Shaping a nanobody against TonB

An arginine sits on a strand at one end of this site on TonB, an energy transducer from Burkholderiales, offering both a positive charge and a long side chain to lean against. Nearby are a tyrosine, a strand with exposed backbone, and a helix that mixes charged residues with a leucine. All the structures and binding outcomes here come from computation, and none has been measured.

The target: MTEGQVQYVRQPTPAFPSISRRLGESGKVVVGIYFSADGFAKRVVLQQSSGFDRLDKAALDAAITAQVTPIRRPGANAETMYLLAAPFNFVLN

The starting nanobody: QVQLVESGGGLVQAGGSLRLSCAASGSLDEVLGMGWYRQAPGKQRELVAAIFHDGYIHYADSVKGRFTLSRDNAKNTVYLQMNSLKPEDTAVYYCNVVTPSSYWGQGTQVTVSS

Modelled complex:
């Protein structure tokens, strides 16, 4: 799946865990989000860990709430899933 | 509440094969899948392959066609068959419960010499 073929209806925005902010935890999490053809997130998988379980969980919790515009691809059926790699950057200020 | 035990790592020459095993025990009711991650020195831990509860398998692009993930549900065990190994596959391999997960095994070292 490419970024030019879908748009977020509901963009996943993880909350920075307060404990993680207090402990100085930061980093990048990459979550693979599998969307159904009608645009609902059905499966998430952690593709790259930040090294901090709390940050990884925050990203996964946000990712399952994602929704994109319906996806129309030749050859797809009702069971076809589309994978989007979604980066989440947890930056301390 | 979940225990993961990895085994099967070792030293192998490029082009060789290894088979990793991960046995899970404990409270598995909320597990949606199991998988393998790897971490090379100085790099972030990254997904290698995961098998979901419904049997769907995800492979990282770098291992497609070379690695095969399988599952024995009776033993709560997943196996990673690694063929055509390359030096870039050198890493500590960790079993993990995928989505929603925070359970990691202790890891097993895989070293591929050129």

Residues are numbered sequentially along each chain, not by an antibody scheme. At the start, the nanobody's framework hydrogen bonds along the target strand, while its CDR2 loop faces target Tyr34 and Arg43. Every trial mutates the parent, meaning the best nanobody up to that point.

1. Problem: In the model, do Ala50Leu, Tyr56Glu and His58Leu tighten or loosen the complex? Solution: They loosen it greatly, leaving no reliable placement for the nanobody. In the parent's CDR2, Ala50 grazes target Val45, Tyr56 rests against target Tyr34 and Arg43, and His58 hydrogen bonds to that same tyrosine. Losing a ring and a hydrogen bond could both hurt, but the effects cannot be separated.

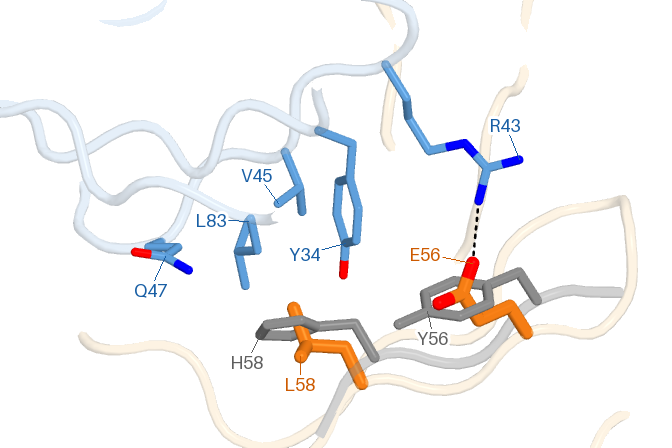
His58Leu and Tyr56Glu near target Tyr34 and Arg43, with old side chains in gray, new ones in orange and target residues in blue. Dashes in these pictures mark polar contacts in a single prediction; the text follows the consensus of the predictions, so the two can differ.

2. Problem: Are Phe52Gln, Asp54Ser and Val98Ala predicted to strengthen or weaken the complex? Solution: They weaken it severely, and the pose becomes uncertain. The parent's Phe52 covers target Arg43 and Val45, and its Asp54 forms a salt bridge with the arginine. Val98, in CDR3, has no lasting contact. Giving up both nonpolar cover and charge pairing at the arginine is a plausible cause.

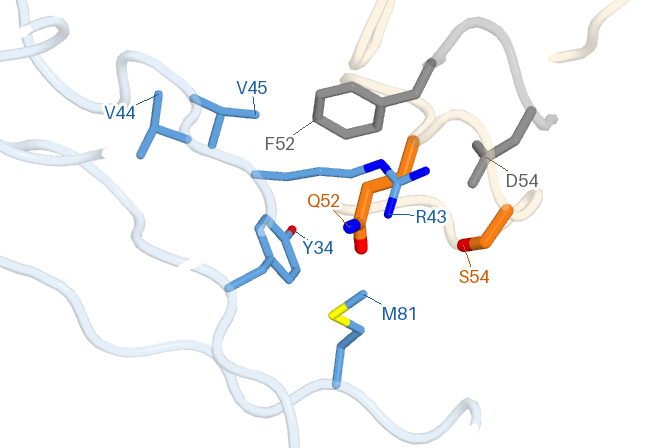
Phe52Gln and Asp54Ser beside target Arg43, Val44 and Val45.

3. Problem: True or false: Phe52Leu, Asp54Gln and Tyr56Leu change predicted binding very little. Solution: False; it deteriorates sharply, with no dependable pose. All three original CDR2 residues meet target Arg43. The leucines remain hydrophobic but lack flat faces, and glutamine has no charge for the salt bridge. Any of these losses may contribute.

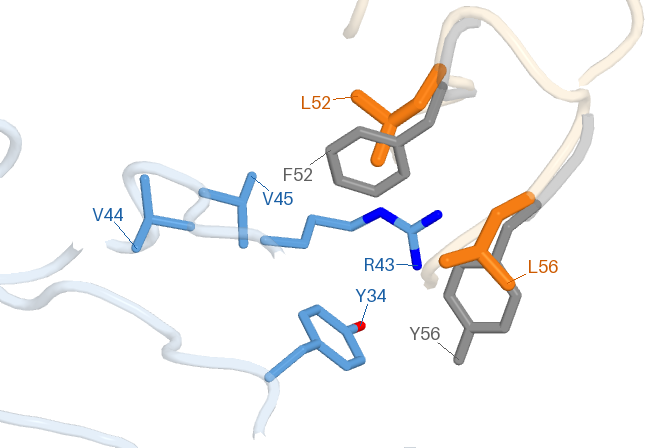
Phe52Leu and Tyr56Leu laid onto the parent's pose, near target Tyr34, Arg43 and Val45.

4. Problem: Which way does predicted affinity move with Phe52Tyr and Thr99Lys? Solution: Steeply downward, and the model cannot settle on a complex. Thr99, in the parent's CDR3, touches target Val44 and hydrogen bonds to its backbone, a short-range arrangement that a long lysine is unlikely to copy. Tyrosine also brings a hydroxyl to the contact with target Arg43 and Val45. Either could be responsible.

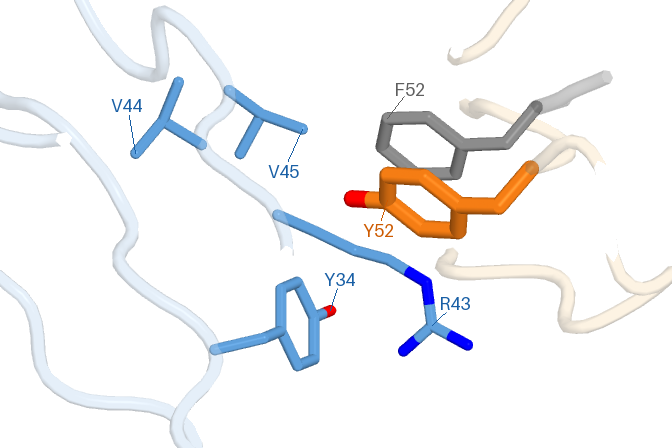
Phe52Tyr beside target Tyr34, Arg43, Val44 and Val45.

5. Problem: Does Ser101Arg tighten or loosen the modelled complex? Solution: It loosens it. Neither serine nor arginine at this CDR3 position makes a lasting contact with the target, and the nanobody's Thr99 even gains one with target Leu60. The contacts do not explain the decline.

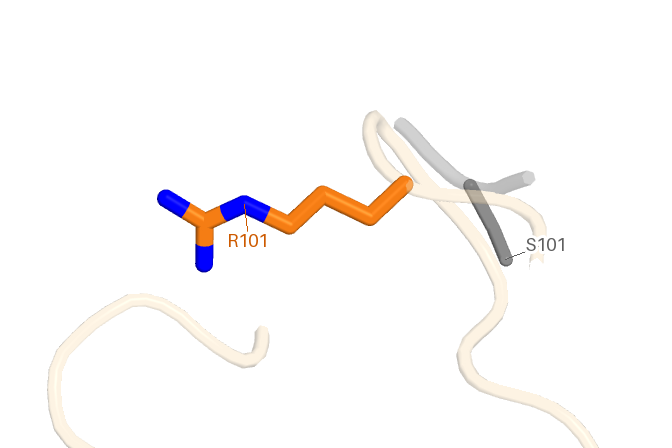
Ser101Arg, with no target residue close enough to be drawn.

6. Problem: Do Ala50Asp and Phe52Leu strengthen or weaken the computed complex? Solution: They weaken it greatly, and no trustworthy pose emerges. Both parent residues lie by target Val45. Aspartate would put a charge beside that nonpolar side chain, where shedding water is costly, while leucine offers less surface than phenylalanine. The trial does not distinguish the two effects.

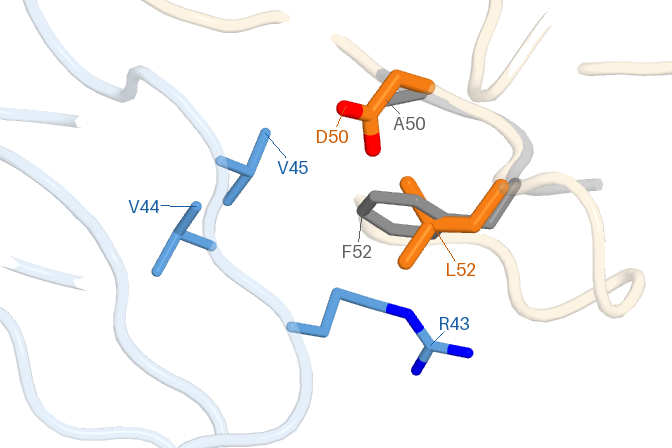
Phe52Leu and Ala50Asp laid onto the parent's pose, by target Arg43, Val44 and Val45.

7. Problem: True or false: Phe52Tyr alone makes little difference to predicted binding. Solution: False; it falls a long way, and the pose is no longer reliable. The only addition is a hydroxyl on the ring that covers target Arg43 and Val45, which suggests that this spot lacks room or a partner for a polar tip. This mutation could account for trial 4 without any help from Thr99Lys.

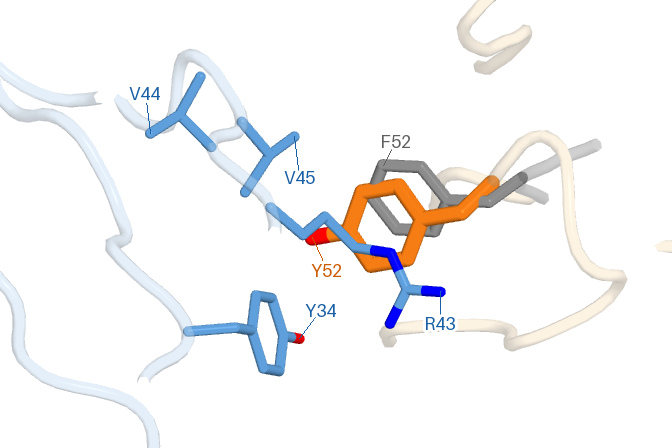
Phe52Tyr laid onto the parent's pose, near target Tyr34, Arg43 and Val45.

8. Problem: In which direction does His58Tyr move the expected affinity? Solution: Far downward, with no convincing placement on the target. The parent's histidine hydrogen bonds to target Tyr34. Tyrosine can form hydrogen bonds too, but its polar group sits farther from the backbone, so the size and reach of histidine probably matter.

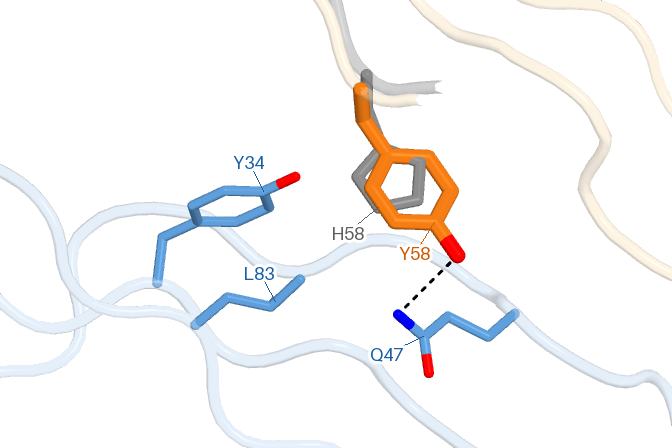
His58Tyr among target Tyr34, Gln47 and Leu83.

9. Problem: In the model, does Tyr56Ile tighten or loosen the complex? Solution: It loosens it drastically, leaving the pose in doubt. The parent's tyrosine lays a broad ring against target Tyr34 and Arg43. Isoleucine is shorter and branches near the backbone, so it may cover too little of that pair for this parent to hold its position.

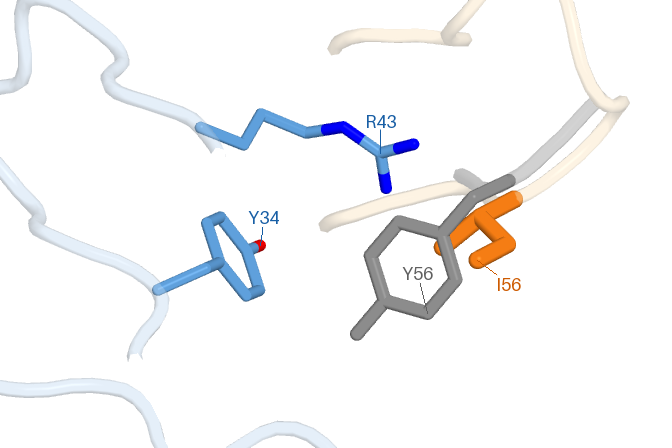
Tyr56Ile next to target Tyr34 and Arg43.

10. Problem: Is Tyr56Trp expected to strengthen or weaken the complex? Solution: It weakens it, though less than isoleucine does. Tryptophan keeps the contacts with target Tyr34 and Arg43, consistent with a ring suiting this surface. Those contacts alone do not show why the larger ring does worse than tyrosine.

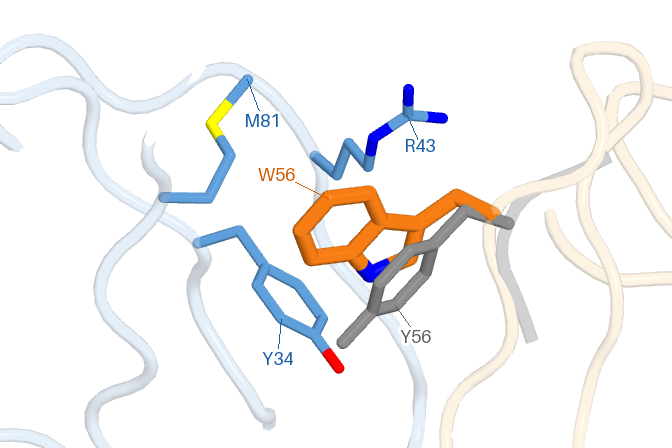
Tyr56Trp with target Tyr34, Arg43 and Met81.

11. Problem: True or false: Tyr56Phe, Val98Leu and Pro100Arg leave predicted binding nearly unchanged. Solution: False; it improves, and all three mutations pass into the new parent. Phe56 still rests on target Tyr34 and Arg43, and Leu98, like valine, has no lasting contact. Arg100 forms a salt bridge with target Asp61, where proline touched nothing consistently, while framework Trp104 loses its hydrogen bond to target Asp53. The bridge may help, but no mutation is isolated.

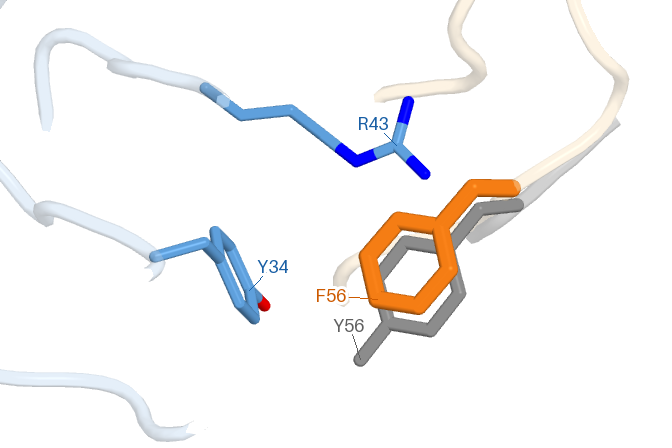
Tyr56Phe beside target Tyr34 and Arg43.

12. Problem: Where does the computed affinity go with Ser102Leu? Solution: Upward, so Leu102 is carried forward. In the parent, this CDR3 serine touches and hydrogen bonds to target Asp53. Leucine gives up the bond but lies against both Asp53 and Asp56 on the target helix. In CDR2, Phe52 adds contact with target Val44, and His58 with target Tyr34 and Val45. Covering more of the helix seems to be worth more than one hydrogen bond.

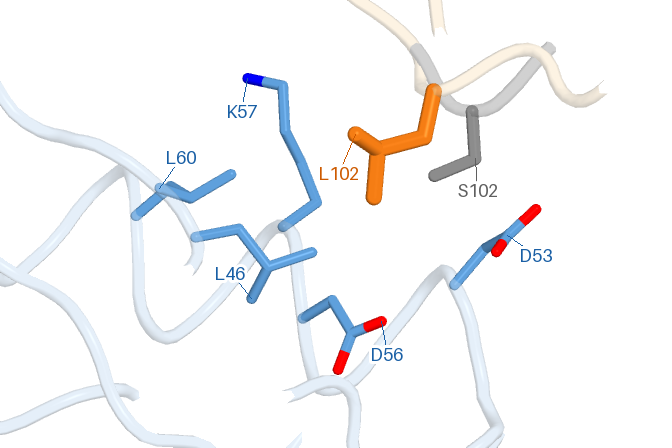
Ser102Leu near target Leu46, Asp53, Asp56, Lys57 and Leu60.

13. Problem: Do Glu30Arg, Leu98Trp and Arg100Leu tighten or loosen the predicted complex? Solution: Neither; it is about the same, and the parent stays. Position 30, in CDR1, makes no lasting contact either way. Leu98 now rests on target Leu60, whereas tryptophan only brushes target Val44 and Val45. Arg100 in this parent makes a backbone hydrogen bond to target Lys57, and leucine keeps it, suggesting that the charge is dispensable here.

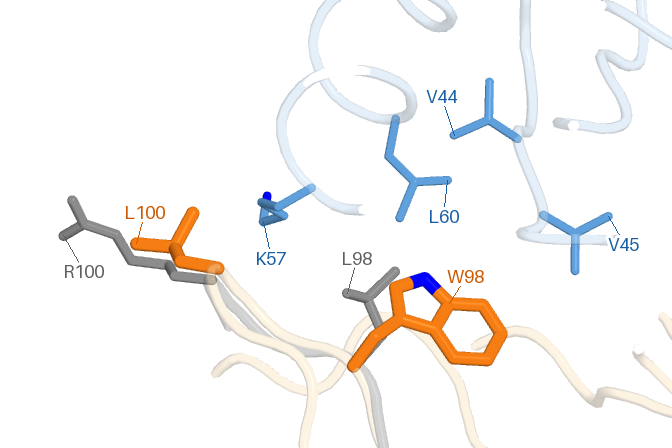
Leu98Trp and Arg100Leu near target Val44, Val45, Lys57 and Leu60.

14. Problem: Does Leu98Met strengthen or weaken the modelled complex? Solution: It does neither, so leucine remains. The flexible methionine makes only glancing contact with target Leu60, against which leucine sits firmly. Close packing at this position appears to matter little.

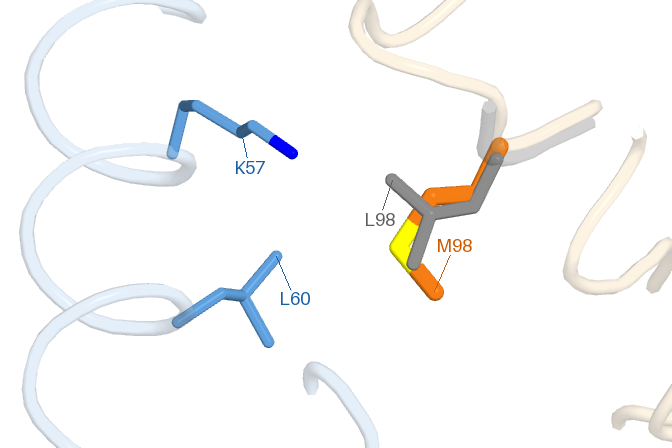
Leu98Met beside target Lys57 and Leu60.

15. Problem: True or false: Phe52Leu, Phe56Leu and Leu98Phe have little effect on predicted binding. Solution: True, and the parent is kept. Leu52 retains target Arg43 but loses Val44, and Leu56 retains target Tyr34 but loses Arg43. Meanwhile, Phe98 touches target Lys57 as well as Leu60, Asp54 lies against target Arg43, and His58 gains a hydrogen bond to target Gln47 and contact with Leu83. The same two leucines appear in the steep loss of trial 3, so the retained Asp54, the altered CDR3 or these new contacts may compensate.

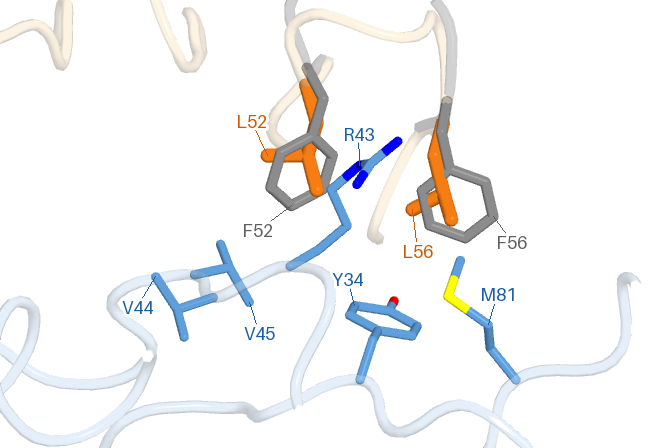
Phe52Leu and Phe56Leu by target Tyr34, Arg43, Val44 and Val45.

16. Problem: Which way do Phe52Glu and Phe56Gln shift predicted affinity? Solution: Sharply downward, with no credible pose. The parent's two rings together cover target Tyr34, Arg43 and Val44. Glutamate could in principle pair with the arginine, but both replacements are polar. Set beside trial 15, this suggests that the patch needs nonpolar cover more than another charge.

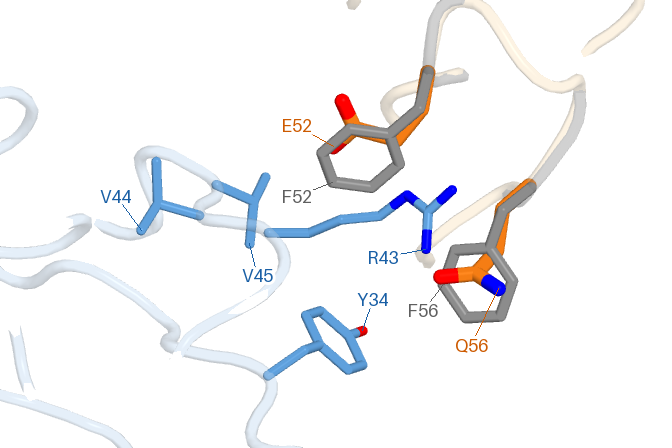
Phe52Glu and Phe56Gln near target Tyr34, Arg43 and Val44.

17. Problem: In the computed structure, do Asp29Ser and Gly33Tyr tighten or loosen the complex? Solution: They tighten it, and both CDR1 mutations join the parent. Position 29 stays out of regular contact. Where glycine had no side chain to offer, Tyr33 lies on target Val45 and hydrogen bonds to the backbone of Leu46. The nanobody's Leu102 also reaches target Leu46 and Leu60. Tyrosine is the likelier contributor, although it is not tested alone.

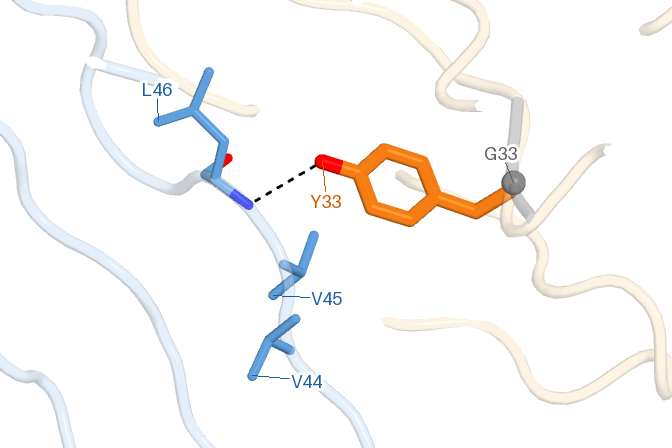
Gly33Tyr alongside target Val44, Val45 and Leu46.

18. Problem: Are Tyr33Trp, Ala50Trp and Phe56Glu predicted to strengthen or weaken the complex? Solution: They weaken it greatly, despite several new contacts. Trp33 touches target Val45 and Leu46 but lacks tyrosine's backbone hydrogen bond. Trp50 presses on target Val45, which alanine only grazed, and hydrogen bonds to target Tyr34, while the nanobody's Phe52 trades Val45 for Tyr34. Glu56 swaps ring packing for a salt bridge with target Arg43. Crowding and lost nonpolar cover may outweigh the additions.

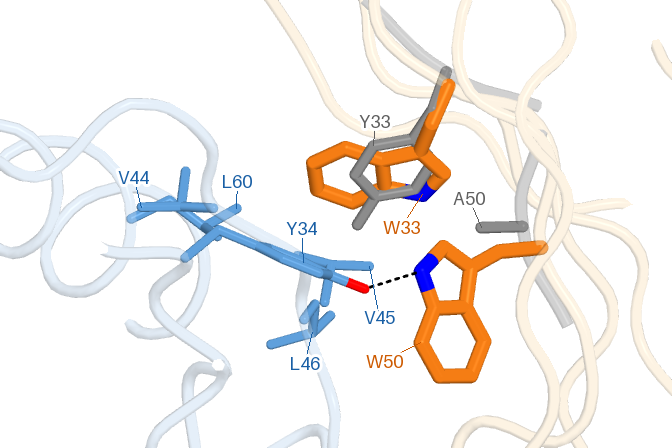
Tyr33Trp and Ala50Trp near target Tyr34, Val45 and Leu46.

19. Problem: True or false: Phe56Trp and Leu102Ile change modelled binding very little. Solution: True, so neither is adopted. Trp56 keeps phenylalanine's contacts with target Tyr34 and Arg43. Ile102 holds on to target Asp53 and Asp56 and adds Lys57, but no longer reaches Leu46 or Leu60. This parent seems to tolerate both changes in shape, though opposing effects could cancel.

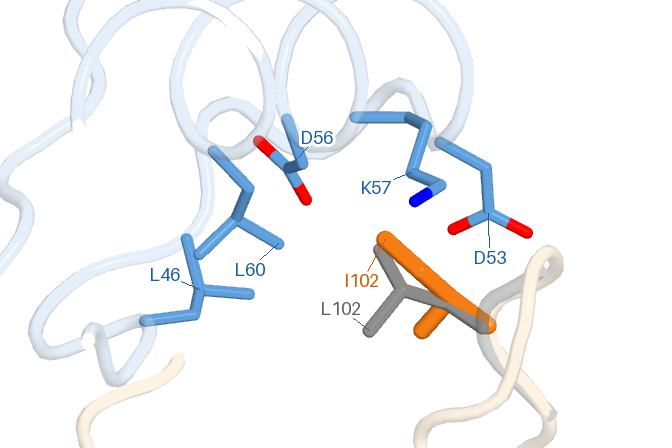
Leu102Ile among target Leu46, Asp53, Asp56, Lys57 and Leu60.

The best design is the one from trial 17, carrying Asp29Ser, Gly33Tyr, Tyr56Phe, Val98Leu, Pro100Arg and Ser102Leu. It is predicted to bind far better than the start, with a confidently modelled interface.

Its sequence: QVQLVESGGGLVQAGGSLRLSCAASGSLSEVLYMGWYRQAPGKQRELVAAIFHDGFIHYADSVKGRFTLSRDNAKNTVYLQMNSLKPEDTAVYYCNVLTRSLYWGQGTQVTVSS

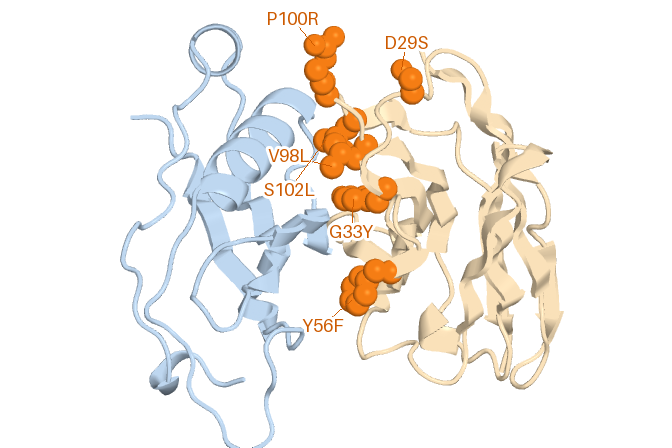
The whole final complex, with the target in pale blue, the nanobody in pale orange and side chains that differ from the start as orange spheres.

What does this target want from a binder? The predictions favor a design that follows its exposed strand. Framework Tyr37, Gln44, Arg45 and Leu47, which no trial changes, hydrogen bond to the target backbone at Lys28, Leu46, Gln47 and Ser49. A tyrosine at binder position 33 adds another such bond while covering target Val45.

Around target Tyr34 and Arg43, the models favor nonpolar side chains at binder positions 52 and 56, phenylalanine in the best design, with Asp54 supplying the charge partner and His58 the hydrogen bond. Against the target helix, they favor a hydrophobic residue such as leucine at 102, near Trp104 and its restored bond to target Asp53. Positions 98 and 100 appear more forgiving.

The predictions argue against tyrosine at 52 or 58, isoleucine at 56 and arginine at 101, each harmful alone in the starting design. They also discourage glutamate or glutamine at 52 and 56, removing Asp54, and replacing the small Ala50, although those changes are seen only in combinations.